Student: The target is a PknH-like extracellular domain-containing protein from Mycobacteroides.

Target sequence: MKSQPSGTSAGQRARCHYLHPGARSRLLPFWAIMTLTMVLYLGGCGPVSPETNAEPQKDISADSLVLTGDDVGNIASFQGFMPEHTTKSDQPRLIDPGAPKDCGAVYDQNVAFGTAFKEFLSVTYGGLTDEYVKRVVSVTQNIGAYPDAATAYRVFDQLVLGLTKCSSLQVENYKVGVTRPDPSTIFVVTNGGKSEYRVKSSVLMYAGVGGLSNSGQVAHTVLDTIADRVQ

Starting minibinder: MEEKFRELAKEHGLTPNAKYKRYNAADVIVYDAYDPDTDKQLIAMLIPSDDVKKWNLIVYLHEDGKLKEVERELVEL

Here is the predicted structure of the unmutated complex.
């Protein structure tokens, strides 16, 4: 009686694949990050060419990643954003000191993004529907740019742990739903909206949407668009 | 803030039959009162400000198909 463990060999290479796709330069339109744009180095004759060297770990500008109110309005099919309701901050100013233990990341930007970022940006567009009984519509984009990908992923992992634990506790006013569409994304449902966090490269990004029947779809599409801008 | 919002609703003619709710729209805190007896709606938006302790409060009255700003101030919660 022979069962065939015919997995001879070929399976032994599977490990080689799980980490390299990101290393390939896909020639994505790198509209915002020009790490070596100004200088084209000679294929070096010199014994040392530091300037052709390592790609700097800096320079994903949060400002270049966020969508405009027009972009978001088109995604949401919503034209009621009012300029006087637009806010912008280069610091995580939304805090929630009264949050229960393990629930700080639900509403507190300082807990969610930590302090290790090199750059932070929050932009909120707000307005009212044209319905007979009005609703407030709001879309927030938060960007944390970190020194490197390891730091951004570590912050994201802590965020996921916190949100997941808070969700399991069922605390009044902090009853949140979480799902994981993929390993770099967490989708969040709260009392007033739907949001998504995603980590890519050295960037942690967030989109939060309230007041729309398609809030989850809008949040997801906003983040997809931001993520396409991240190299 | 809820007590202030209910007083504002009363000042603008919403009856005791008004239906009140509070929710978040992303980073905006919303207080909403709709009165089916008068068809008035009061909407208060609390929008983050540059001061972590303070919020920009903007209040609208919706009545007869017209929307009118009735309050704007910087507040602490």
């Amino acid at each position: 009686m022979k069962s065939q463990p015919s997995g001879t060999s070929a399976g032994q290479r599977a490990r080689c694949h799980y980490l390299h796709p990101g290393a390939r330069s896909r020639l994505l339109p790198f509209w915002a990050i020009m790490t070596l744009t100004m200088v084209l180095y000679l294929g070096g004759c010199g014994p040392v060419s530091p300037e052709t060297n390592a790609e700097p770990q800096k320079d994903i500008s949060a400002d270049s990643l966020v969508l405009t109110g027009d972009d978001v309005g088109n995604i949401a099919s919503f034209q009621g954003f009012m300029p006087e309701h637009t806010t912008k901050s280069d610091q995580p100013r939304l805090i929630d000191p009264g949050a229960p233990k393990d629930c700080g990341a639900v509403y507190d930007q300082n807990v969610a993004f930590g302090t290790a970022f090199k750059e932070f940006l929050s932009v909120t567009y707000g307005g009212l529907t044209d319905e007979y009984v009005k609703r407030v519509v709001s879309v927030t984009q938060n960007i944390g740019a970190y020194p490197d990908a390891a730091t951004a992923y570590r912050v994201f992992d802590q965020l996921v742990l916190g949100l997941t634990k808070c969700s399991s506790l069922q605390v009044e006013n902090y009853k949140v739903g979480v799902t994981r569409p993929d390993p770099s994304t967490i989708f969040v449902v709260t009392n007033g909206g739907k949001s998504e966090y995603r980590v890519k490269s050295s960037v942690l990004m967030y989109a939060g949407v309230g007041g729309l029947s398609n809030s989850g779809q809008v949040a997801h599409t906003v983040l997809d668009t931001i993520a396409d801008r991240v190299q | 803030m809820e007590e202030k919002f209910r007083e504002l609703a009363k000042e603008h003619g919403l009856t005791p039959n008004a239906k009140y709710k509070r929710y978040n729209a992303a980073d905006v805190i919303v207080y909403d009162a709709y009165d089916p007896d008068t068809d008035k709606q009061l909407i208060a938006m609390l929008i983050p400000s540059d001061d972590v302790k303070k919020w920009n409060l903007i209040v609208y009255l919706h009545e007869d198909g017209k929307l009118k700003e009735v309050e704007r101030e910087l507040v602490e919660l």

The structures and binding effects here are model predictions, so experiments might show something different.

What does Asp50Glu do, in one of the binder's loops?

Tutor: It is predicted to be tolerated. Either residue hydrogen-bonds to target Arg93 through its own backbone, so side-chain length probably matters little. The starting design remains our template.

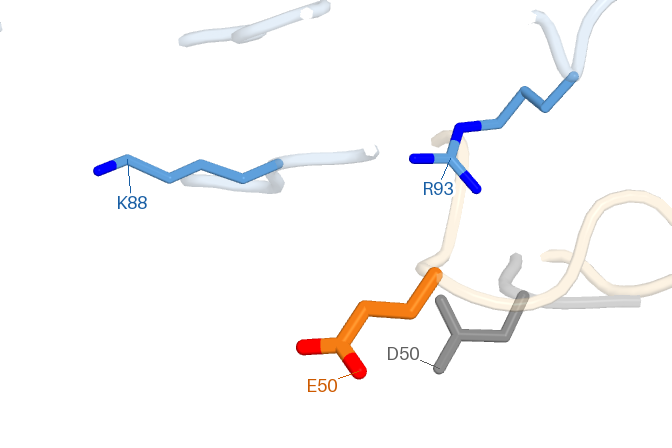
Asp50Glu near target Lys88 and Arg93, with the old side chain gray, the new one orange and target residues blue. The close-ups each come from a single predicted structure, whose polar contacts are dashed; the text follows the consensus of the predictions, so the two can differ.

Student: And Asp27Ile, in another loop?

Tutor: The prediction is severely damaging. Asp27 rests against target Leu94 and Thr140 and hydrogen-bonds to Gln109 and Thr140. Isoleucine touches Leu94 and Tyr107, but its hydrocarbon side chain cannot make those bonds, which may be why the binder docks differently.

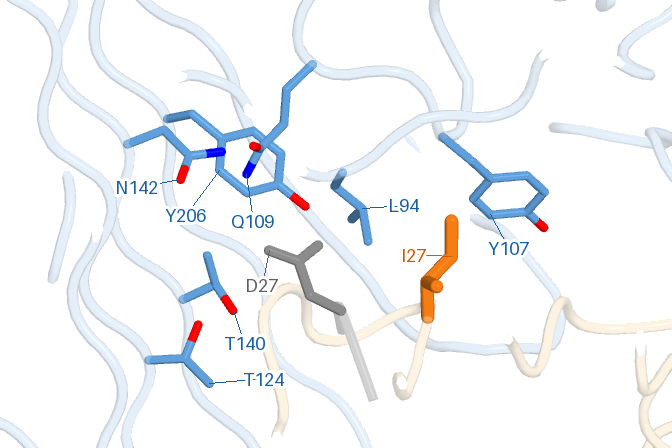
Asp27Ile with target Leu94, Tyr107, Gln109 and Thr140.

Student: What about Ala25Thr, in the first strand, with Ala26Gly just beyond it?

Tutor: Together they are predicted to be damaging. Thr25 keeps alanine's contacts with target Val136, Ser138 and Gly210, adding a hydrogen bond to the Gly210 backbone. Gly26 lacks the methyl that lay against Ser138 and only grazes it. Lost packing or a floppier loop could be responsible, but neither replacement appears alone.

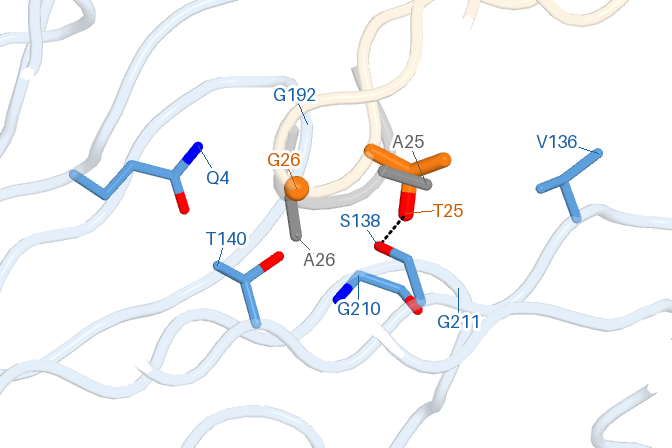
Ala25Thr and Ala26Gly beside target Val136, Ser138 and Gly210.

Student: How does Asp27Gln fare with Leu67Val, in the fifth strand?

Tutor: This mutant is predicted to be tolerated, leaving the template unchanged. Gln27 keeps target Leu94 and the bond to Gln109, trading Thr140 for contact with Tyr206 and a bond to Asn142. A neutral polar group can apparently serve here. The shorter Val67 nearly loses leucine's contact with target Leu128.

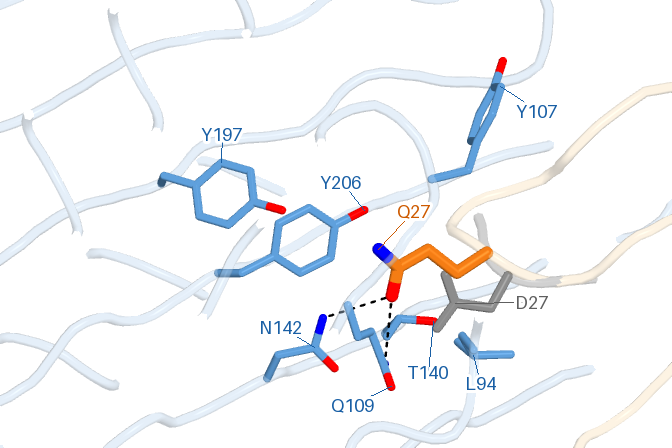
Asp27Gln among target Leu94, Gln109, Asn142 and Tyr206.

Student: Suppose we combine Met45Ser and Trp55Val, in the third and fourth strands?

Tutor: That is predicted to be highly damaging. Met45 lay against target His85 and Val136, and Trp55 against Leu94. The binder now sits differently, with Ser45 bonding to the backbone of target Ile95 and Val55 making no lasting contact. Shrinking both side chains probably removes too much hydrophobic surface, though their shares are unclear.

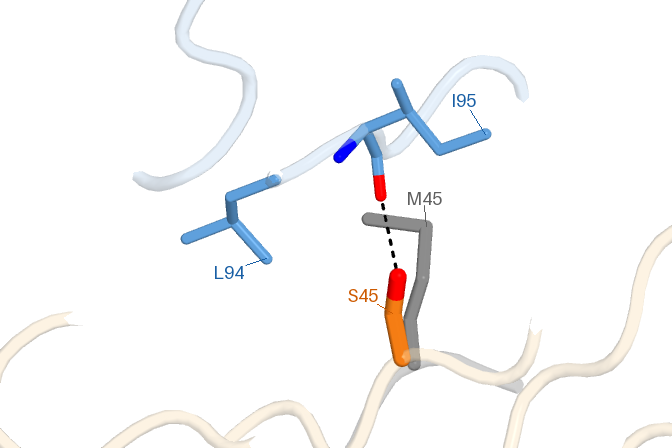
Met45Ser near target Leu94 and Ile95, with the old binder laid onto the new pose.

Student: What happens with the loop replacements Asp27Glu and Ser49Thr?

Tutor: They are predicted to be tolerated, without displacing the template. Glu27 still touches target Leu94 and Thr140, and a salt bridge to Arg93 perhaps offsets aspartate's lost hydrogen bonds. Thr49, like serine, only brushes Arg93.

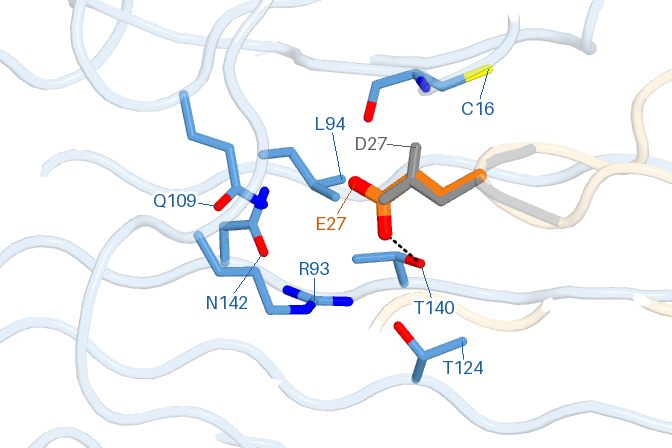
Asp27Glu with target Arg93, Leu94 and Thr140, the old binder overlaid on the new pose.

Student: And Asn24His, in the first strand, together with Asp50Glu?

Tutor: This pair is predicted to be advantageous and becomes the template. Asn24 hardly reached target Gly192, whereas the histidine ring lies against Tyr107, a suitable aromatic partner. Glu50 keeps its backbone bond to Arg93. Since Asp50Glu alone made little difference, His24 is the likelier contributor. Nearby, binder Tyr23 exchanges its bond to target Val136 for contact with Gly192, and Asp27 now bonds to Thr140 through its own backbone.

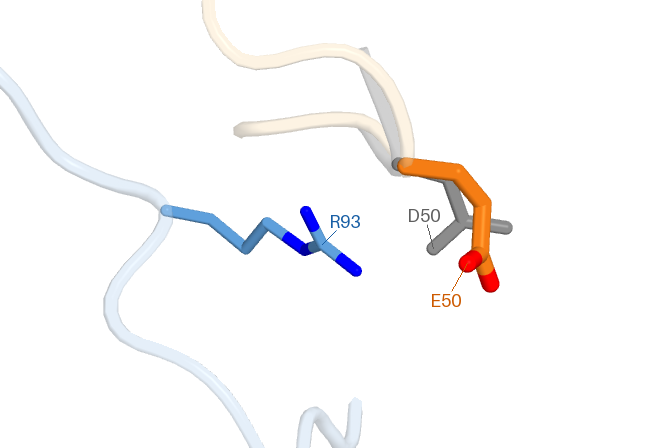
Asp50Glu beside target Arg93.

Student: Does Arg72Lys, in the fifth strand, change anything?

Tutor: It is predicted to be tolerated, and we keep Arg72. Arginine only skims target Glu84, and lysine has no persistent partner, suggesting that this position contributes little.

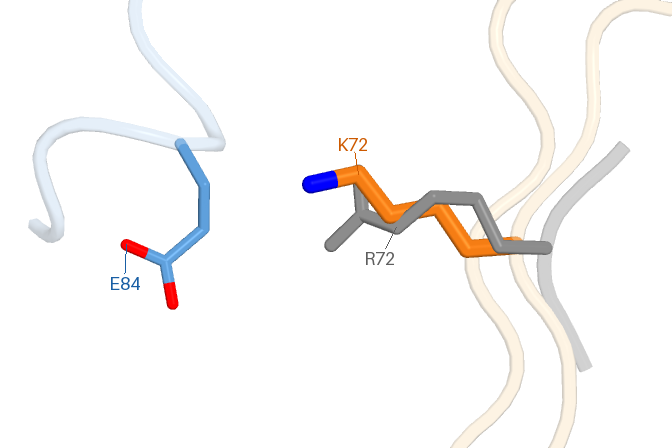
Arg72Lys near target Glu84.

Student: What of His24Trp with Ala26Tyr?

Tutor: The predicted effect is strongly damaging. Position 24 leaves target Tyr107 for Leu94. Ala26 sat against Ser138 and Gly208, while tyrosine spreads across Gly193, Lys194, Tyr206, Gly208 and Val209 and bonds to Ser195. Despite these additions, binder Asp27 loses its bond to Gln109 and Ala25 leaves Gly210. The bulky rings may push this segment out of place.

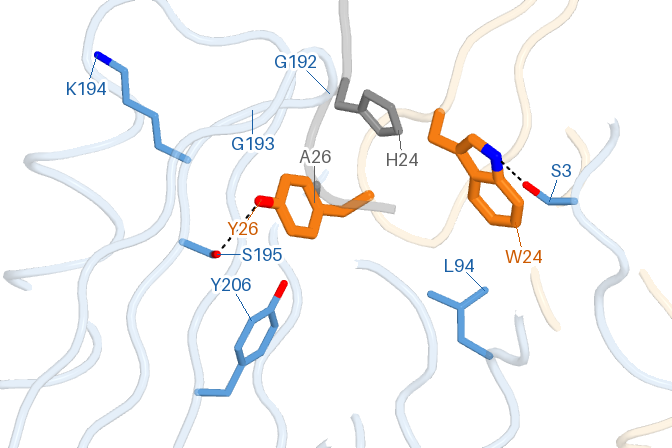
His24Trp and Ala26Tyr with target Leu94, Gly193, Ser195 and Tyr206.

Student: How about Val52Lys, in a loop, with Tyr60Leu, in the fourth strand?

Tutor: That combination is predicted to be damaging. Val52 nestled against target Arg93 and Ile95, but lysine scarcely touches Ile95, and its charge may be unwelcome near arginine. Leu60 retains target Leu128 while losing tyrosine's packing and hydrogen bond with His85. Either loss could matter.

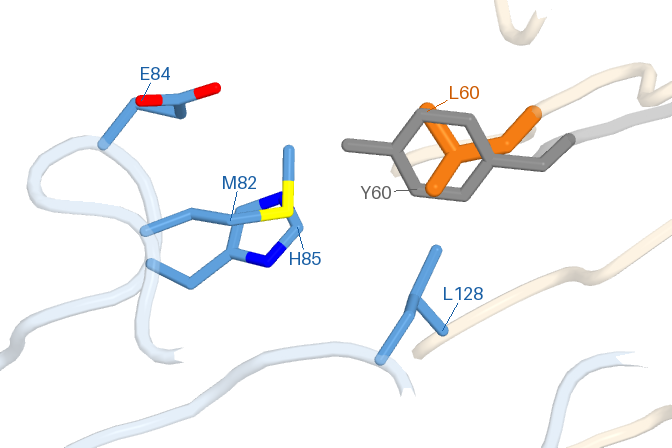
Tyr60Leu beside target His85 and Leu128.

Student: And Asp27Gln paired with Val52Pro?

Tutor: These too are predicted to be damaging. Gln27 touches target Leu94, Tyr107 and Tyr206 and bonds to Asn142, giving up Gln109 and Thr140. Pro52 loses Ile95 and only grazes Arg93, whose backbone-bonding partner on the binder switches from Glu50 to Asp51. The earlier Gln27 mutant was tolerated, which casts suspicion on proline, but that had a different template and kept the Gln109 bond.

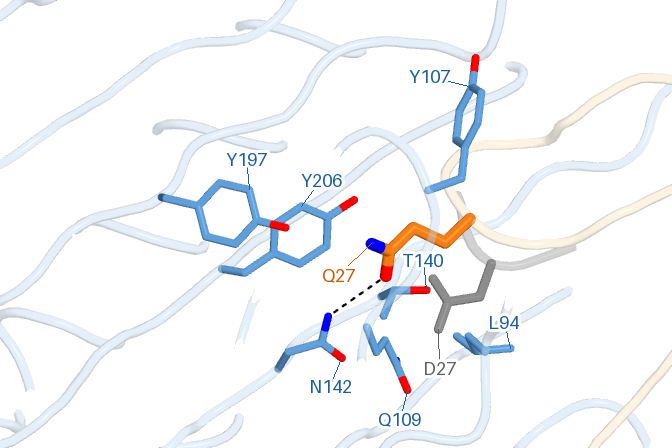
Asp27Gln among target Leu94, Tyr107, Asn142 and Tyr206.

Student: What do Ala25His and Asp27Val do?

Tutor: They are predicted to be very damaging. His25 gives up alanine's backbone bond to target Ser138 and contact with Gly210, moving to Thr140 and Tyr206. Val27 keeps only Leu94, and the binder shifts. Losing the polar group at 27 echoes the isoleucine mutant, although histidine's bulk may contribute too.

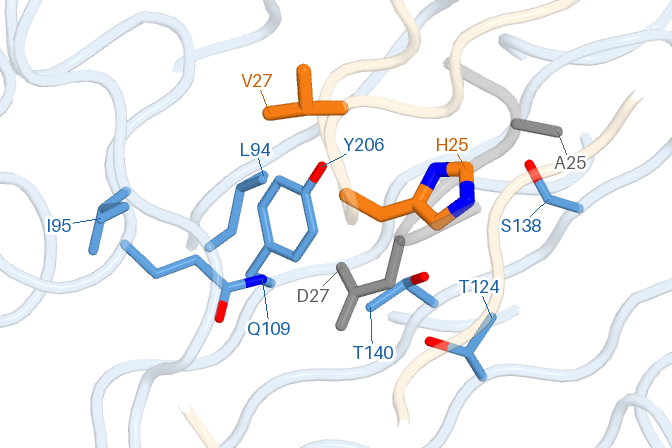
Ala25His and Asp27Val near target Leu94, Thr140 and Tyr206, with the old binder superposed on the new pose.

Student: What about Tyr60Ala by itself?

Tutor: Alone, it is predicted to be severely damaging. Tyrosine's ring lies against target His85 and Leu128, and its hydroxyl can hydrogen-bond to His85. Alanine reaches neither. The milder result of the Leu60 mutant, which retained Leu128, suggests that bulk supplies part of tyrosine's value.

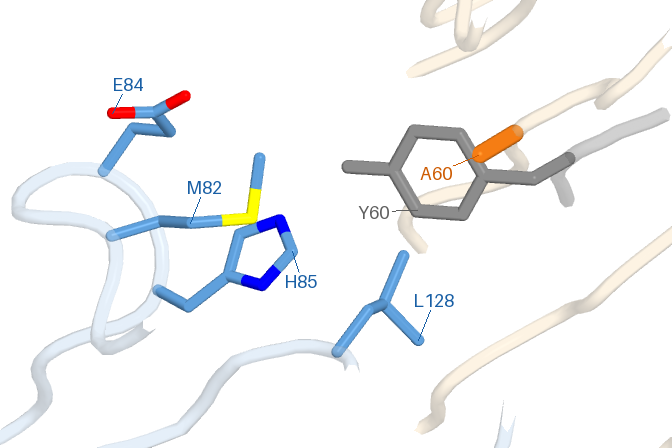
Tyr60Ala with target His85 and Leu128.

Student: And Val28Ile, in the second strand?

Tutor: This replacement is predicted to be advantageous, giving a new template. Valine falls just short of target Thr124 and Ser138, while isoleucine sits against both. Its extra carbon probably fills a small gap over the target's sheet while preserving the branched shape that suits a strand.

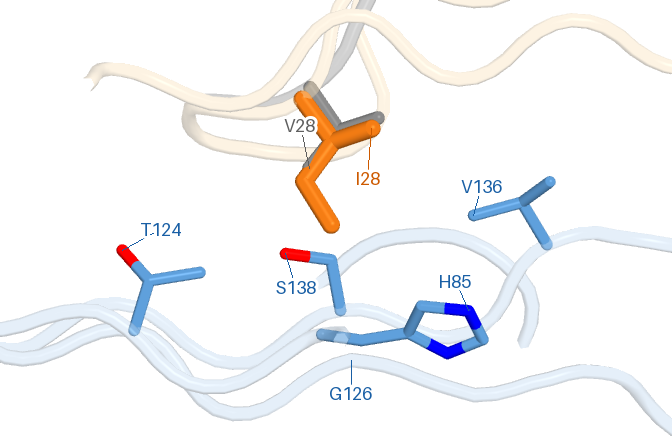
Val28Ile beside target Thr124 and Ser138.

Student: How does Tyr34Trp do, further along that strand?

Tutor: It is predicted to be tolerated, so Tyr34 stays. Both rings rest on target Val133, and the larger one finds no additional partner.

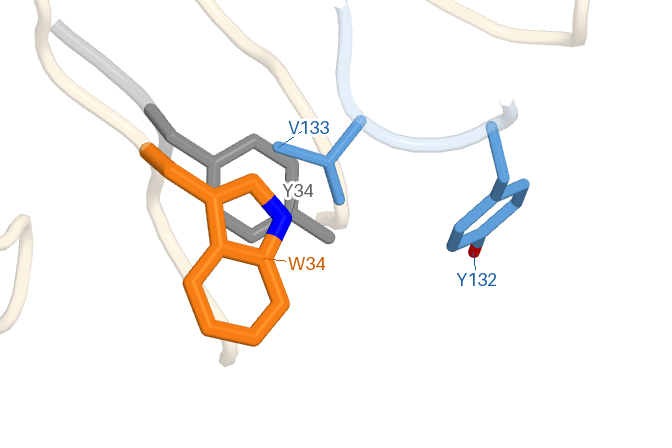
Tyr34Trp near target Tyr132 and Val133.

Student: And Tyr34Ile?

Tutor: Isoleucine is also predicted to be tolerated, and the template stands. It still covers target Val133, so nonpolar contact seems sufficient without a ring.

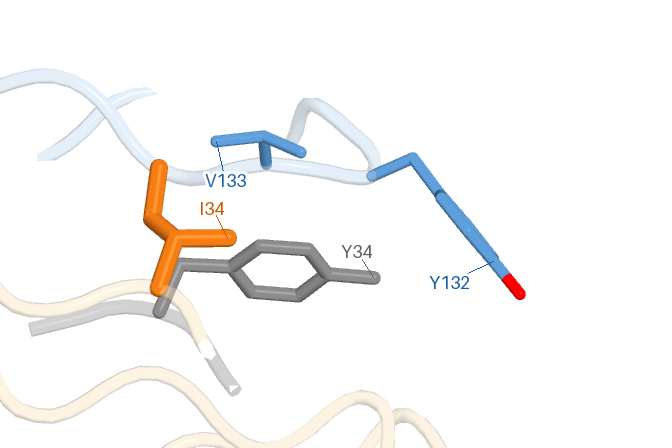
Tyr34Ile near target Tyr132 and Val133.

Student: Which design comes out best overall?

Tutor: The one carrying Asn24His, Val28Ile and Asp50Glu. It is predicted to be far better than the start, with a confidently modelled interface.

Its sequence is: MEEKFRELAKEHGLTPNAKYKRYHAADIIVYDAYDPDTDKQLIAMLIPSEDVKKWNLIVYLHEDGKLKEVERELVEL

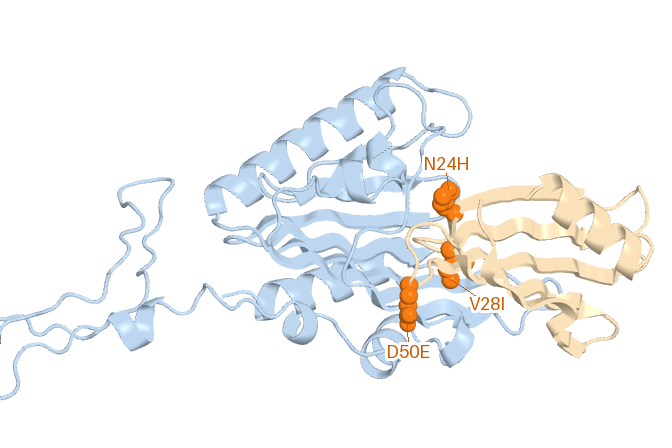
The final complex, with the target pale blue, the binder pale orange and side chains that differ from the start as orange spheres.

Student: So what does this target want from a binder?

Tutor: The predictions favor a close fit from binder positions 24 to 28: histidine at 24 against target Tyr107, alanines at 25 and 26 by Ser138, and isoleucine at 28 against Thr124 and Ser138. Position 27 suits a polar side chain, with aspartate bonding to Gln109, though glutamate and glutamine can serve in some combinations.

They also favor Tyr60 against target His85 and Leu128. Paired replacements suggest keeping hydrophobic Met45 by His85 and Val136, Trp55 by Leu94, and Val52 by Arg93. Binder Asp39, Gln41 and His62 bond to the target's loop from Tyr132 to Lys134, but their importance is untested. Positions 34, 50 and 72 allow some variation.

The things to avoid are branched hydrocarbon side chains at 27, a small residue at 60 and, less certainly, bulky rings at 25 or 26 or shrinking 45 and 55 together.